# Mutating an antibody Fv against an IS110-like transposase domain

The surface covered by this antibody Fv consists of a helix, a neighbouring strand and a short stretch near the target's C-terminus, and it mixes hydrophobic side chains with charged ones. The target is a transposase IS110-like N-terminal domain-containing protein from Actinomycetes. All structures and binding effects described here were computed, and none was measured.

Target sequence: MAVPELWAGTDAGKAEHHCVVIDTEGKRKLSRRVANDEAALLQLIADVLALSGGEPVTWAIDLNAGGAALMIALLTDRFRMRFVEGLGSWVWCRQDLGCVC

Starting Fv: VH: DVQLQESGPSLVKPSQTLSLTCSVTGDSDFEVDLSWIRKFPGNRLEYMGFVLEDDGKKYNPSLKSRISITRDTSKNQYYLDLNSVTTEDTATYYCANRTGDYWGQGTLVTVSA VL: DIVLTQSPATLSVTPGNSVSLSCRASQSVRALLHWYQQKSHESPRLLIKYERLRDSGIPSRFSGSGSGTDFTLSINSVETEDFGMYFCQQFYRYPYTFGGGTKLEIK

Modelled complex:
């Protein structure tokens, strides 16, 4: 018995982020480049919440390029959501067939 | 800038399908997350649903299986279909981008025998 | 569904005075609340997005604040073009919902 989840994998950057959302079956639900500013990130979070329909969302954020501080602050402080540190390629490898990264 | 315009019939008979088109124009790429909203007589607004550029969709549960929102990216058009309408579906229908900063001018649809 | 209750339903004001419009949510909507203005025979116009950010071109006399469940739109020194309907809208939980509106009218 699996809890339905969405995965929001984010390749963070200083000027913008790339967010890919996949469901538990590996189907891509959203792929977006999002400016690294409060309004754009709030809209991204709202879109992901709408797609989840109230189901849990796991955020995986690749921190290697820097720039994730605003997104992390919004997720944790404003929305009380958790994130895991992850490589963006790991998230994208899971999107269709559970490929090995 | 982005411009949105609704089009479709202004009068629909009960039990028929209401079909509206939102045409999107502008001076740049127009990949728009598109919403449909309606305003009933008496100033009550209802968010009907949306479609994202990646074809993610959500519909208001109050519309159940009656609603469909689709798009044709080659024509930059978005479509609203509302099946089995009643007089309670009489409203002004708007398309808007999902962030809410661009709205069409609205089209009044009357459902009447 | 998240219910947004706007008060007062009608607010009469003399131009030049300041007003505050209230929107109360039945549960927290975080920062995911917009304020719209709608004048007669016009489409809604986004004023304040994400609780407190003015949309492009919106005069600084408009400001927003909130606490997750209680939100306020303030208009300092109301001008004659400000009269009309004001709606709040949440987009934290689906279905998205609007408040019932506040009519701002000349006293």
């Amino acid at each position: 018995m699996a809890v339905p989840e969405l995965w929001a994998g984010t390749d963070a950057g200083k000027a913008e982020h790339h967010c890919v959302v996949i469901d538990t079956e590996g189907k891509r639900k959203l792929s977006r480049r999002v400016a690294n500013d409060e309004a754009a990130l709030l809209q991204l979070i709202a879109d992901v919440l709408a797609l989840s329909g109230g189901e849990p969302v796991t955020w995986a954020i690749d921190l290697n390029a820097g720039g994730a501080a605003l997104m992390i602050a919004l997720l944790t402080d404003r929305f009380r959501m958790r994130f895991v540190e992850g490589l963006g390629s790991w998230v994208w490898c899971r999107q269709d067939l559970g490929c090995v990264c | 800038d982005v411009q949105l315009q609704e089009s479709g019939p202004s009068l629909v008979k009960p039990s028929q399908t209401l079909s509206l088109t939102c045409s999107v124009t502008g001076d740049s790429d127009f990949e728009v997350d598109l919403s449909w909203i309606r305003k009933f007589p008496g100033n009550r607004l209802e968010y009907m649903g949306f479609v994202l550029e990646d074809d993610g969709k959500k519909y208001n549960p109050s519309l159940k299986s009656r609603i469909s929102i689709t798009r044709d990216t080659s024509k930059n058009q978005y479509y609203l279909d509302l099946n089995s309408v009643t007089t309670e579906d009489t409203a002004t229908y708007y398309c808007a981008n999902r962030t809410g900063d661009y709205w069409g001018q609205g089209t009044l649809v009357t459902v009447s025998a | 569904d998240i219910v947004l209750t706007q008060s007062p339903a009608t607010l009469s004001v003399t131009p030049g005075n300041s007003v505050s419009l209230s929107c109360r949510a039945s549960q927290s909507v975080r920062a995911l609340l917009h304020w719209y203005q709608q004048k007669s025979h016009e489409s809604p116009r986004l004023l304040i997005k994400y609780e407190r950010l003015r949309d492009s071109g919106i005069p600084s006399r408009f400001s927003g604040s909130g606490s997750g469940t209680d939100f306020t739109l303030s208009i300092n020194s109301v001008e004659t073009e400000d009269f009309g309907m004001y709606f709040c809208q949440q987009f934290y939980r689906y279905p998205y919902t609007f408040g019932g509106g506040t009519k701002l009218e000349i006293k």

Residues are numbered sequentially along each chain, without an antibody numbering scheme.

In the starting model, light-chain L32, Y50, F91 and Y92 lay against a patch formed by target A39, L42, Q43, A46, L49 and F79. Heavy-chain F50 and L52 covered target A50 and L51, while heavy-chain D54 reached the strand at target L30 and S31. Each round was compared with the reference, the best design up to that point.

## Round 1: heavy-chain R98G

Heavy-chain R98G left predicted affinity for the target about where it was. In CDR-H3, the arginine had formed a salt bridge with target D47. Glycine gave that up and only grazed target Q43, while heavy-chain L52 began to pack against D47.

The bridge may have contributed little, since charged groups pay to shed water when they pair, or the new packing may have offset its loss. The starting design remained the reference.

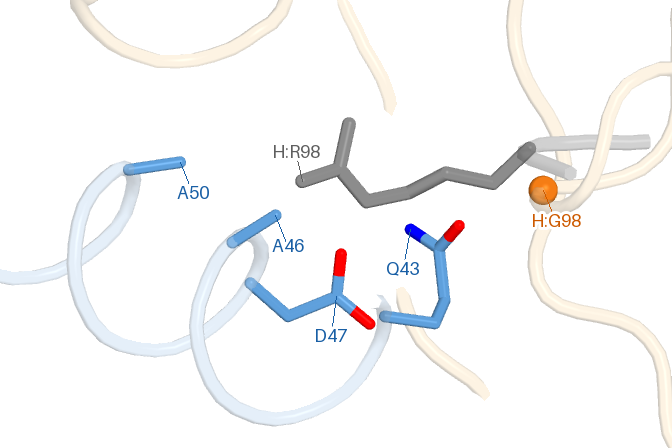
Heavy-chain R98G beside target Q43, A46, D47 and A50, with the old side chain in gray, the new one in orange and target residues in blue. Only one of the repeated predictions is pictured each time, with dashes for its possible hydrogen bonds; only those that persist from model to model count as bonds in the text.

## Round 2: light-chain R30N/L32Y

With light-chain R30N/L32Y installed, the Fv was predicted to be a far inferior binder. Both CDR-L1 residues had rested on target F79, and L32 had also packed against target L42 and A46. The variant could not be placed reliably on the target, so its contacts were unknown.

Tyrosine may have been too bulky for the leucine's place, and asparagine has less reach than arginine, but the two effects could not be separated. Neither mutation was kept.

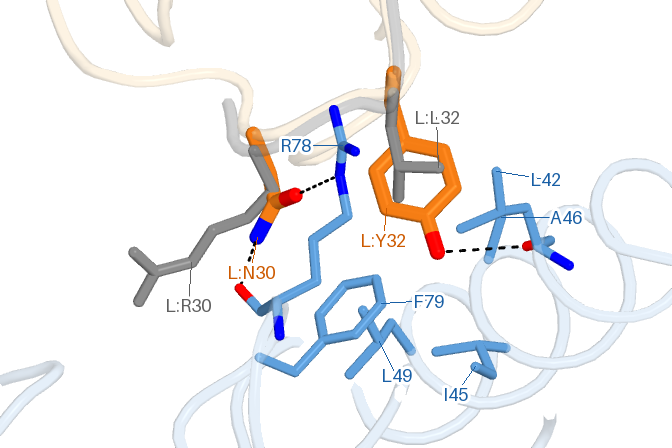
Light-chain R30N/L32Y with target L42, I45, A46, L49, R78 and F79.

## Round 3: heavy-chain R98G and light-chain L33F

For predicted binding, heavy-chain R98G with light-chain L33F was beneficial. As before, the glycine lost the bridge to target D47, and heavy-chain L52 packed there. Light-chain position 33 made no consistent target contact as leucine or phenylalanine, and light-chain L53 loosened its hold on target A39.

Because R98G alone had been neutral, the comparison pointed to L33F, at least alongside that glycine. The contacts did not explain the gain, although a larger side chain might have braced CDR-L1 from within. This variant became the reference.

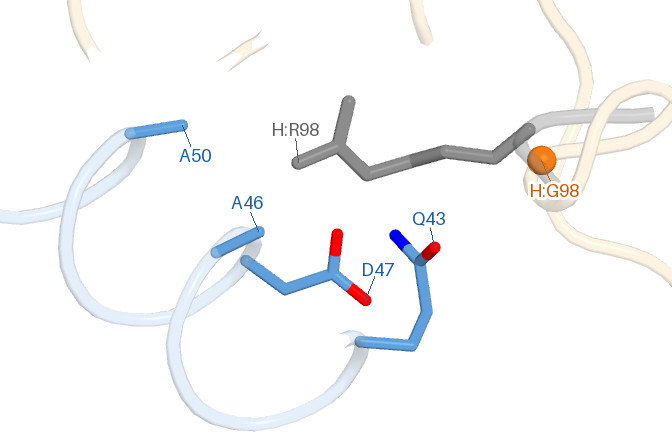
Heavy-chain R98G with target Q43, A46, D47 and A50.

## Round 4: light-chain L32G

The light-chain L32G variant looked like a much worse binder than the reference in the prediction. Leucine had spanned target L42, A46 and F79, and without it no dependable binding arrangement emerged.

Glycine has no side chain to cover these hydrophobic residues and also makes a loop more flexible. As a single mutation, it showed that the modelled interface relied heavily on this leucine, which was retained.

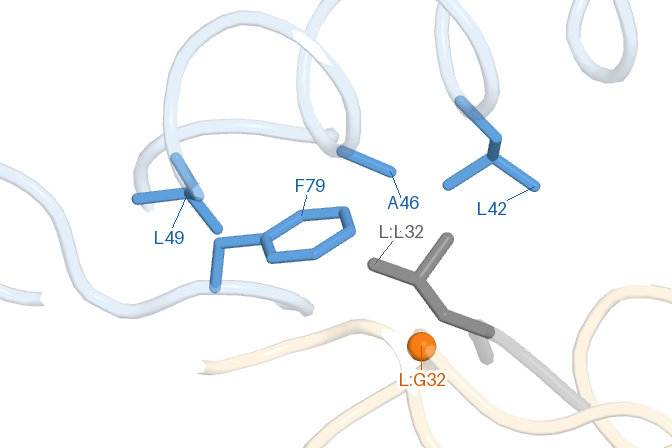
Light-chain L32G with target L42, A46, L49 and F79.

## Round 5: heavy-chain D55G and light-chain L53M/Y96R

Predicted affinity stayed about the same for the variant combining heavy-chain D55G with light-chain L53M/Y96R. Heavy-chain position 55 had no lasting target contact before or after. Light-chain M53 packed on target E38, whereas leucine had only brushed A39. Light-chain R96 formed a salt bridge with target D47, replacing tyrosine's faint contacts with A46 and A50.

Heavy-chain K58 and light-chain Y50 also gained hydrogen bonds to the target backbone. These additions brought no net benefit, and gains and costs may have cancelled. The reference was unchanged.

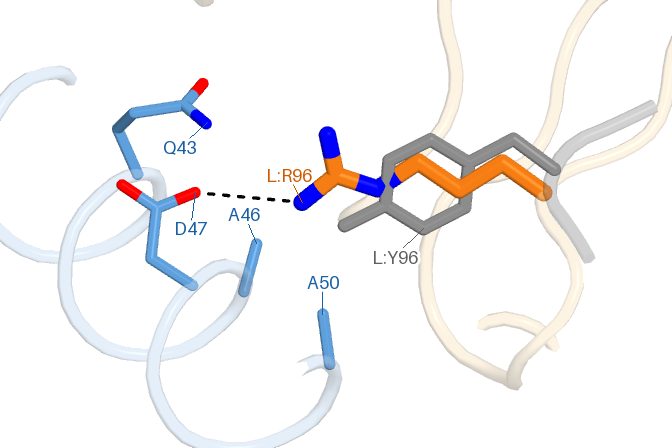
Light-chain Y96R with target Q43, A46, D47 and A50.

## Round 6: heavy-chain D54L and light-chain A31G/L32K

Heavy-chain D54L with light-chain A31G/L32K sharply weakened predicted affinity. Heavy-chain D54 had packed along target L30 and S31 and hydrogen-bonded to the S31 backbone. Light-chain A31 had touched target L42, next to the patch under light-chain L32. The variant's position on the target was too uncertain to assign new contacts.

Putting a charged lysine on a hydrophobic patch was a plausible cause, although the other mutations could have contributed. All three were dropped.

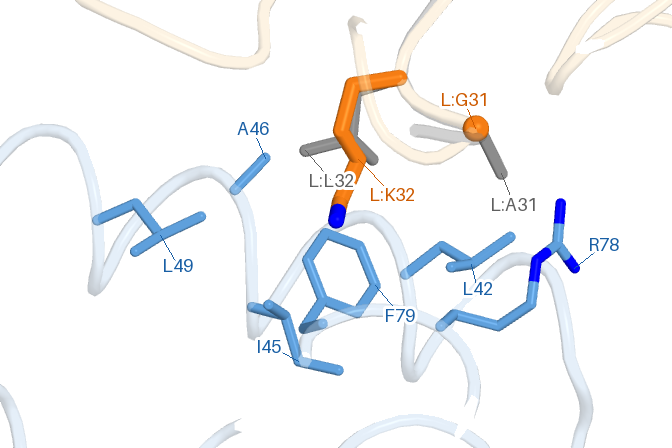
Light-chain A31G/L32K laid onto the earlier design's pose, with target L42, I45, A46, L49, R78 and F79.

## Round 7: heavy-chain L52V and light-chain L32G/R93G

Once heavy-chain L52V and light-chain L32G/R93G were installed, the Fv was expected to bind far less well. Heavy-chain L52 had packed on target D47 and L51, light-chain L32 had covered its hydrophobic patch, and light-chain R93 had just reached target G54. Again, modelling gave no trustworthy complex.

L32G had done comparable damage alone in round 4, so this result said little about the shorter valine or the lost arginine. The reference stood.

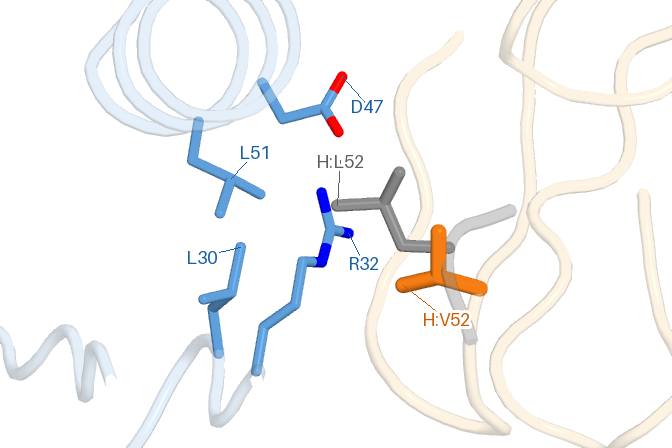
Heavy-chain L52V laid onto the earlier design's pose, with target L30, R32, D47 and L51.

## Round 8: heavy-chain D54S/T99I and light-chain F91Y

In the prediction, heavy-chain D54S/T99I with light-chain F91Y was very harmful to binding. Heavy-chain S54 still touched target L30 but lost aspartate's packing and hydrogen bond at S31. Heavy-chain I99 lost threonine's contact with target Q43. Light-chain Y91 packed on target A46, as phenylalanine had.

Although light-chain Y96 gained packing on target A50, light-chain A31 and L32 lost target L42, and light-chain Y92 lost target F79. This suggested that the light chain had become poorly seated on the hydrophobic patch. No single mutation could be blamed, and none was kept.

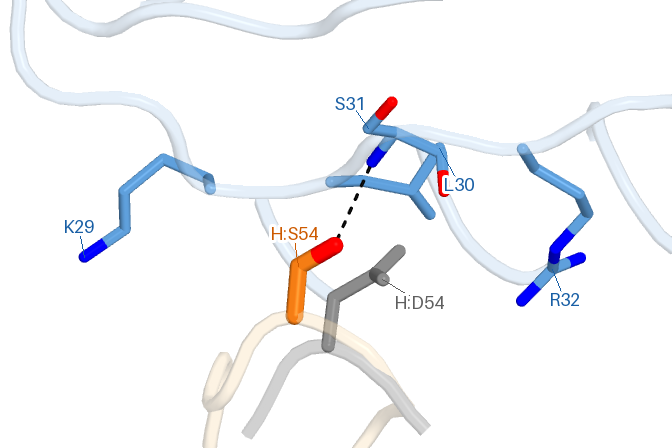
Heavy-chain D54S with target K29, L30, S31 and R32.

## Round 9: light-chain L53M

The light-chain L53M variant appeared, by computation, to be a better binder than the reference. In CDR-L2, leucine had made only marginal contact with target A39, whereas methionine packed on both E38 and A39.

Its longer, unbranched side chain probably reached the helix more easily, lying against alanine's methyl group and the nonpolar part of glutamate. The same mutation had been present in the neutral round 5, so its companions there may have masked the benefit. This variant became the reference.

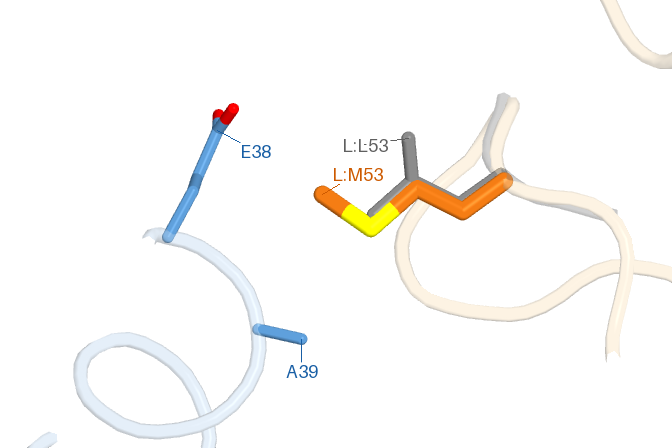
Light-chain L53M with target E38 and A39.

## Round 10: heavy-chain D54G and light-chain F91I/Y96R

Predicted affinity went up with heavy-chain D54G and light-chain F91I/Y96R. Heavy-chain G54 gave up aspartate's packing on target L30 and hydrogen bond to S31, and merely skimmed the strand. However, heavy-chain E53 and G56 formed backbone-to-backbone hydrogen bonds with target S31 and K29, respectively, and heavy-chain L52 gained packing on L30. Removing a side chain may have let CDR-H2 settle along the strand.

Light-chain I91 preserved the packing on target A46. Light-chain R96 replaced tyrosine's slight contacts with a salt bridge to target D47 and a hydrogen bond to the A46 backbone, while light-chain A31 lost target L42. That bridge had also appeared in round 5 without a net gain, so credit belonged to the combination. All three mutations entered the reference.

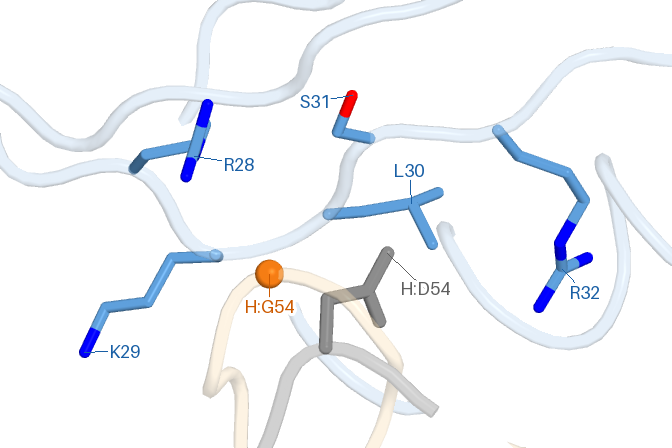
Heavy-chain D54G with target R28, K29, L30, S31 and R32.

## Round 11: light-chain L32I

Light-chain L32I weakened the computed affinity for the target. Isoleucine retained contact with target F79 but lost L42 and A46. Nearby, light-chain R30 stopped packing on target F79, and light-chain Y92 on target L49. New contacts elsewhere, including hydrogen bonds to target Q43 and R78, did not compensate.

Isoleucine is as large as leucine but branches closer to the backbone, so shape seemed to matter as well as hydrophobicity. Leucine stayed.

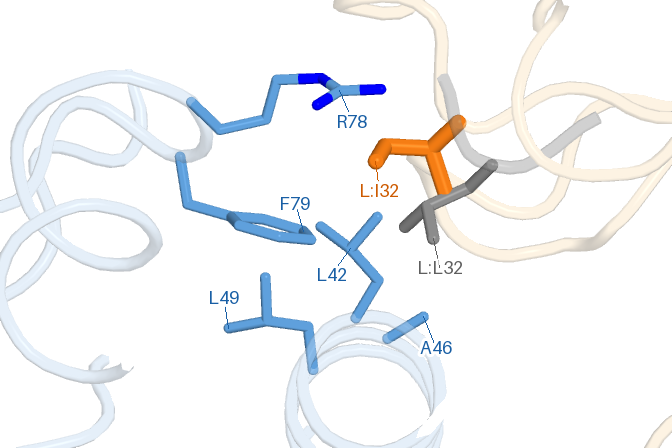
Light-chain L32I with target L42, A46, L49, R78 and F79.

## Round 12: heavy-chain G100M

With heavy-chain G100M in place, the Fv was predicted to be a roughly equivalent binder. Neither glycine nor methionine made a persistent target contact from this CDR-H3 position. The added hydrophobic side chain apparently had nothing on the target to cover, and it was not carried forward.

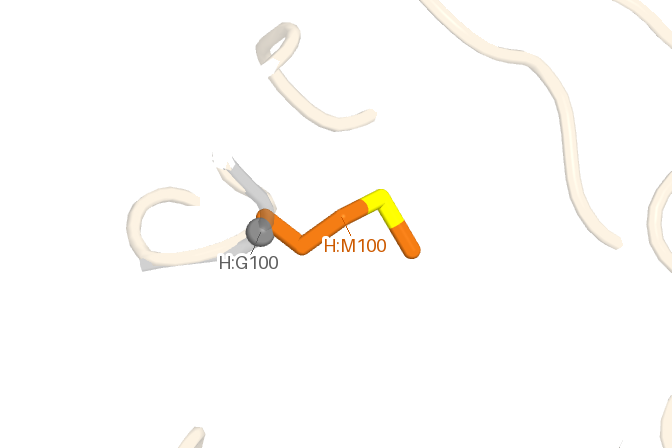
Heavy-chain G100M, with no target residue close enough to be drawn.

## Round 13: heavy-chain F50M/E53I and light-chain M53Y

For modelled binding, heavy-chain F50M/E53I with light-chain M53Y was harmful. Heavy-chain F50 had packed on target A50 and L51, whereas methionine only grazed D47 and A50. Heavy-chain I53 kept the backbone hydrogen bond to target S31, which needs no particular side chain. Light-chain Y53 packed on and hydrogen-bonded to target E38 but lost methionine's contact with A39.

Heavy-chain L52 also lost target L30, and heavy-chain K58 lost its hydrogen bond to the target L51 backbone. Thinner packing in both chains may have outweighed the new bond, though no mutation was isolated. The reference was kept.

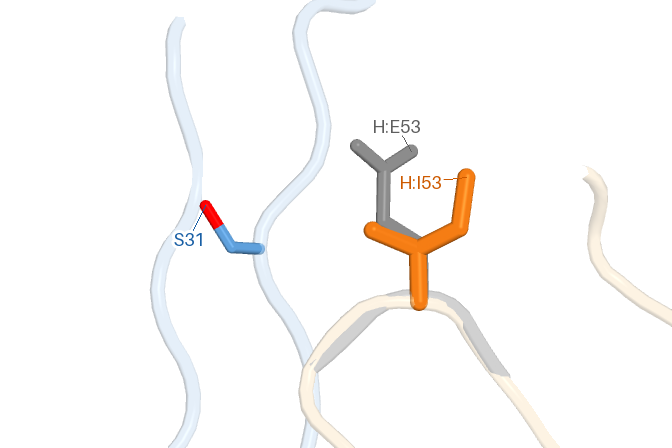
Heavy-chain E53I with target S31.

## Round 14: light-chain L32F

The light-chain L32F variant was modelled as a far worse binder than the reference. Phenylalanine kept leucine's contacts with target L42, A46 and F79 and added I45. Heavy-chain G98 and light-chain Y50 also gained hydrogen bonds with target Q43.

The contacts alone did not explain the decline. The rigid ring may have crowded the site, in keeping with a position that suited leucine's particular size and shape. The mutation was dropped.

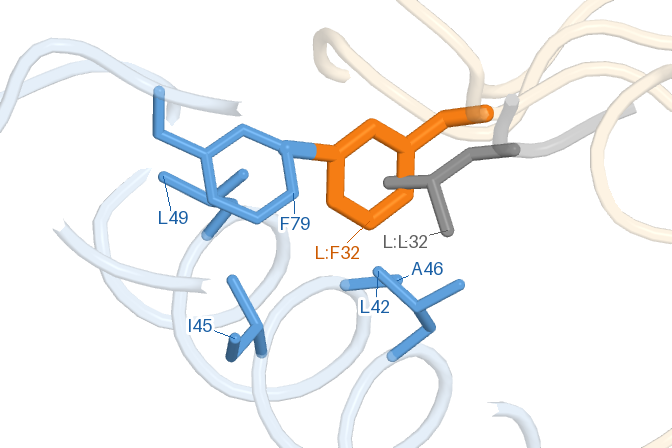
Light-chain L32F with target L42, I45, A46, L49 and F79.

## Round 15: heavy-chain G54I

Predicted affinity for the heavy-chain G54I variant stayed about the same. Isoleucine packed on target L30 and S31, which glycine had only skimmed, and light-chain A31 gained contact with target R78. In exchange, heavy-chain E53 lost its backbone hydrogen bond to target S31, and heavy-chain L52 lost target D47.

Side-chain packing appeared to substitute for part of the backbone pairing, so glycine was not the only workable residue here. The reference was unchanged.

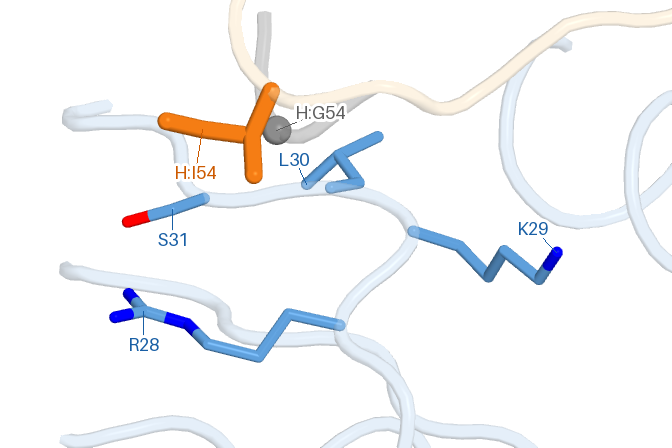
Heavy-chain G54I with target R28, K29, L30 and S31.

## The resulting design

The best design came from round 10 and carried heavy-chain D54G/R98G and light-chain L33F/L53M/F91I/Y96R. It was predicted to bind far better than the starting Fv, with a confidently modelled interface.

Final Fv: VH: DVQLQESGPSLVKPSQTLSLTCSVTGDSDFEVDLSWIRKFPGNRLEYMGFVLEGDGKKYNPSLKSRISITRDTSKNQYYLDLNSVTTEDTATYYCANGTGDYWGQGTLVTVSA VL: DIVLTQSPATLSVTPGNSVSLSCRASQSVRALFHWYQQKSHESPRLLIKYERMRDSGIPSRFSGSGSGTDFTLSINSVETEDFGMYFCQQIYRYPRTFGGGTKLEIK

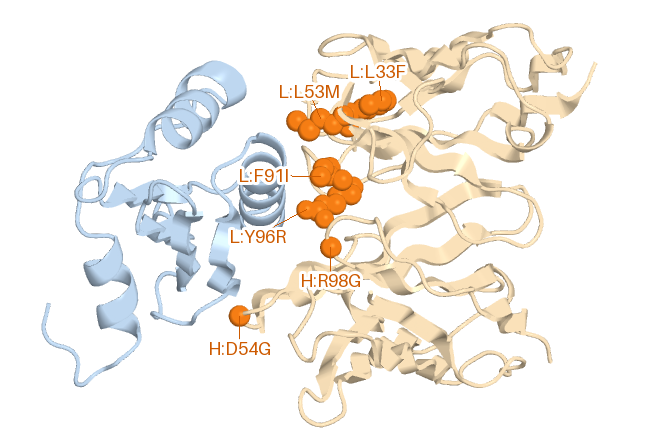
The final complex, with the target in pale blue, the binder in pale orange and side chains that differ from the start as orange spheres.

## What this target wants from a binder

Above all, the predictions favored leucine at light-chain 32, covering target L42, A46 and F79. Glycine, isoleucine and phenylalanine each did worse as single mutations, and sets containing tyrosine or lysine fared badly too. Light-chain Y50, I91 and Y92 completed the packing around it. Methionine was favored over leucine at light-chain 53, against target E38 and A39, and phenylalanine at light-chain 33 seemed to help indirectly.

On the heavy-chain side, the best model had hydrophobic F50 and L52 covering target A50 and L51, and the CDR-H2 backbone paired with target K29 and S31. Heavy-chain 54 accepted glycine or isoleucine. Heavy-chain D33 paired with target R32 and light-chain R96 with target D47, though neither bridge was tested alone, and the earlier bridge from heavy-chain R98 was dispensable.

The predictions argued against resizing or reshaping light-chain L32 and against changes that loosened the hydrophobic packing around it. They gave no reward for bulk that could not reach the target, and extra contacts alone were an unreliable guide to a better design.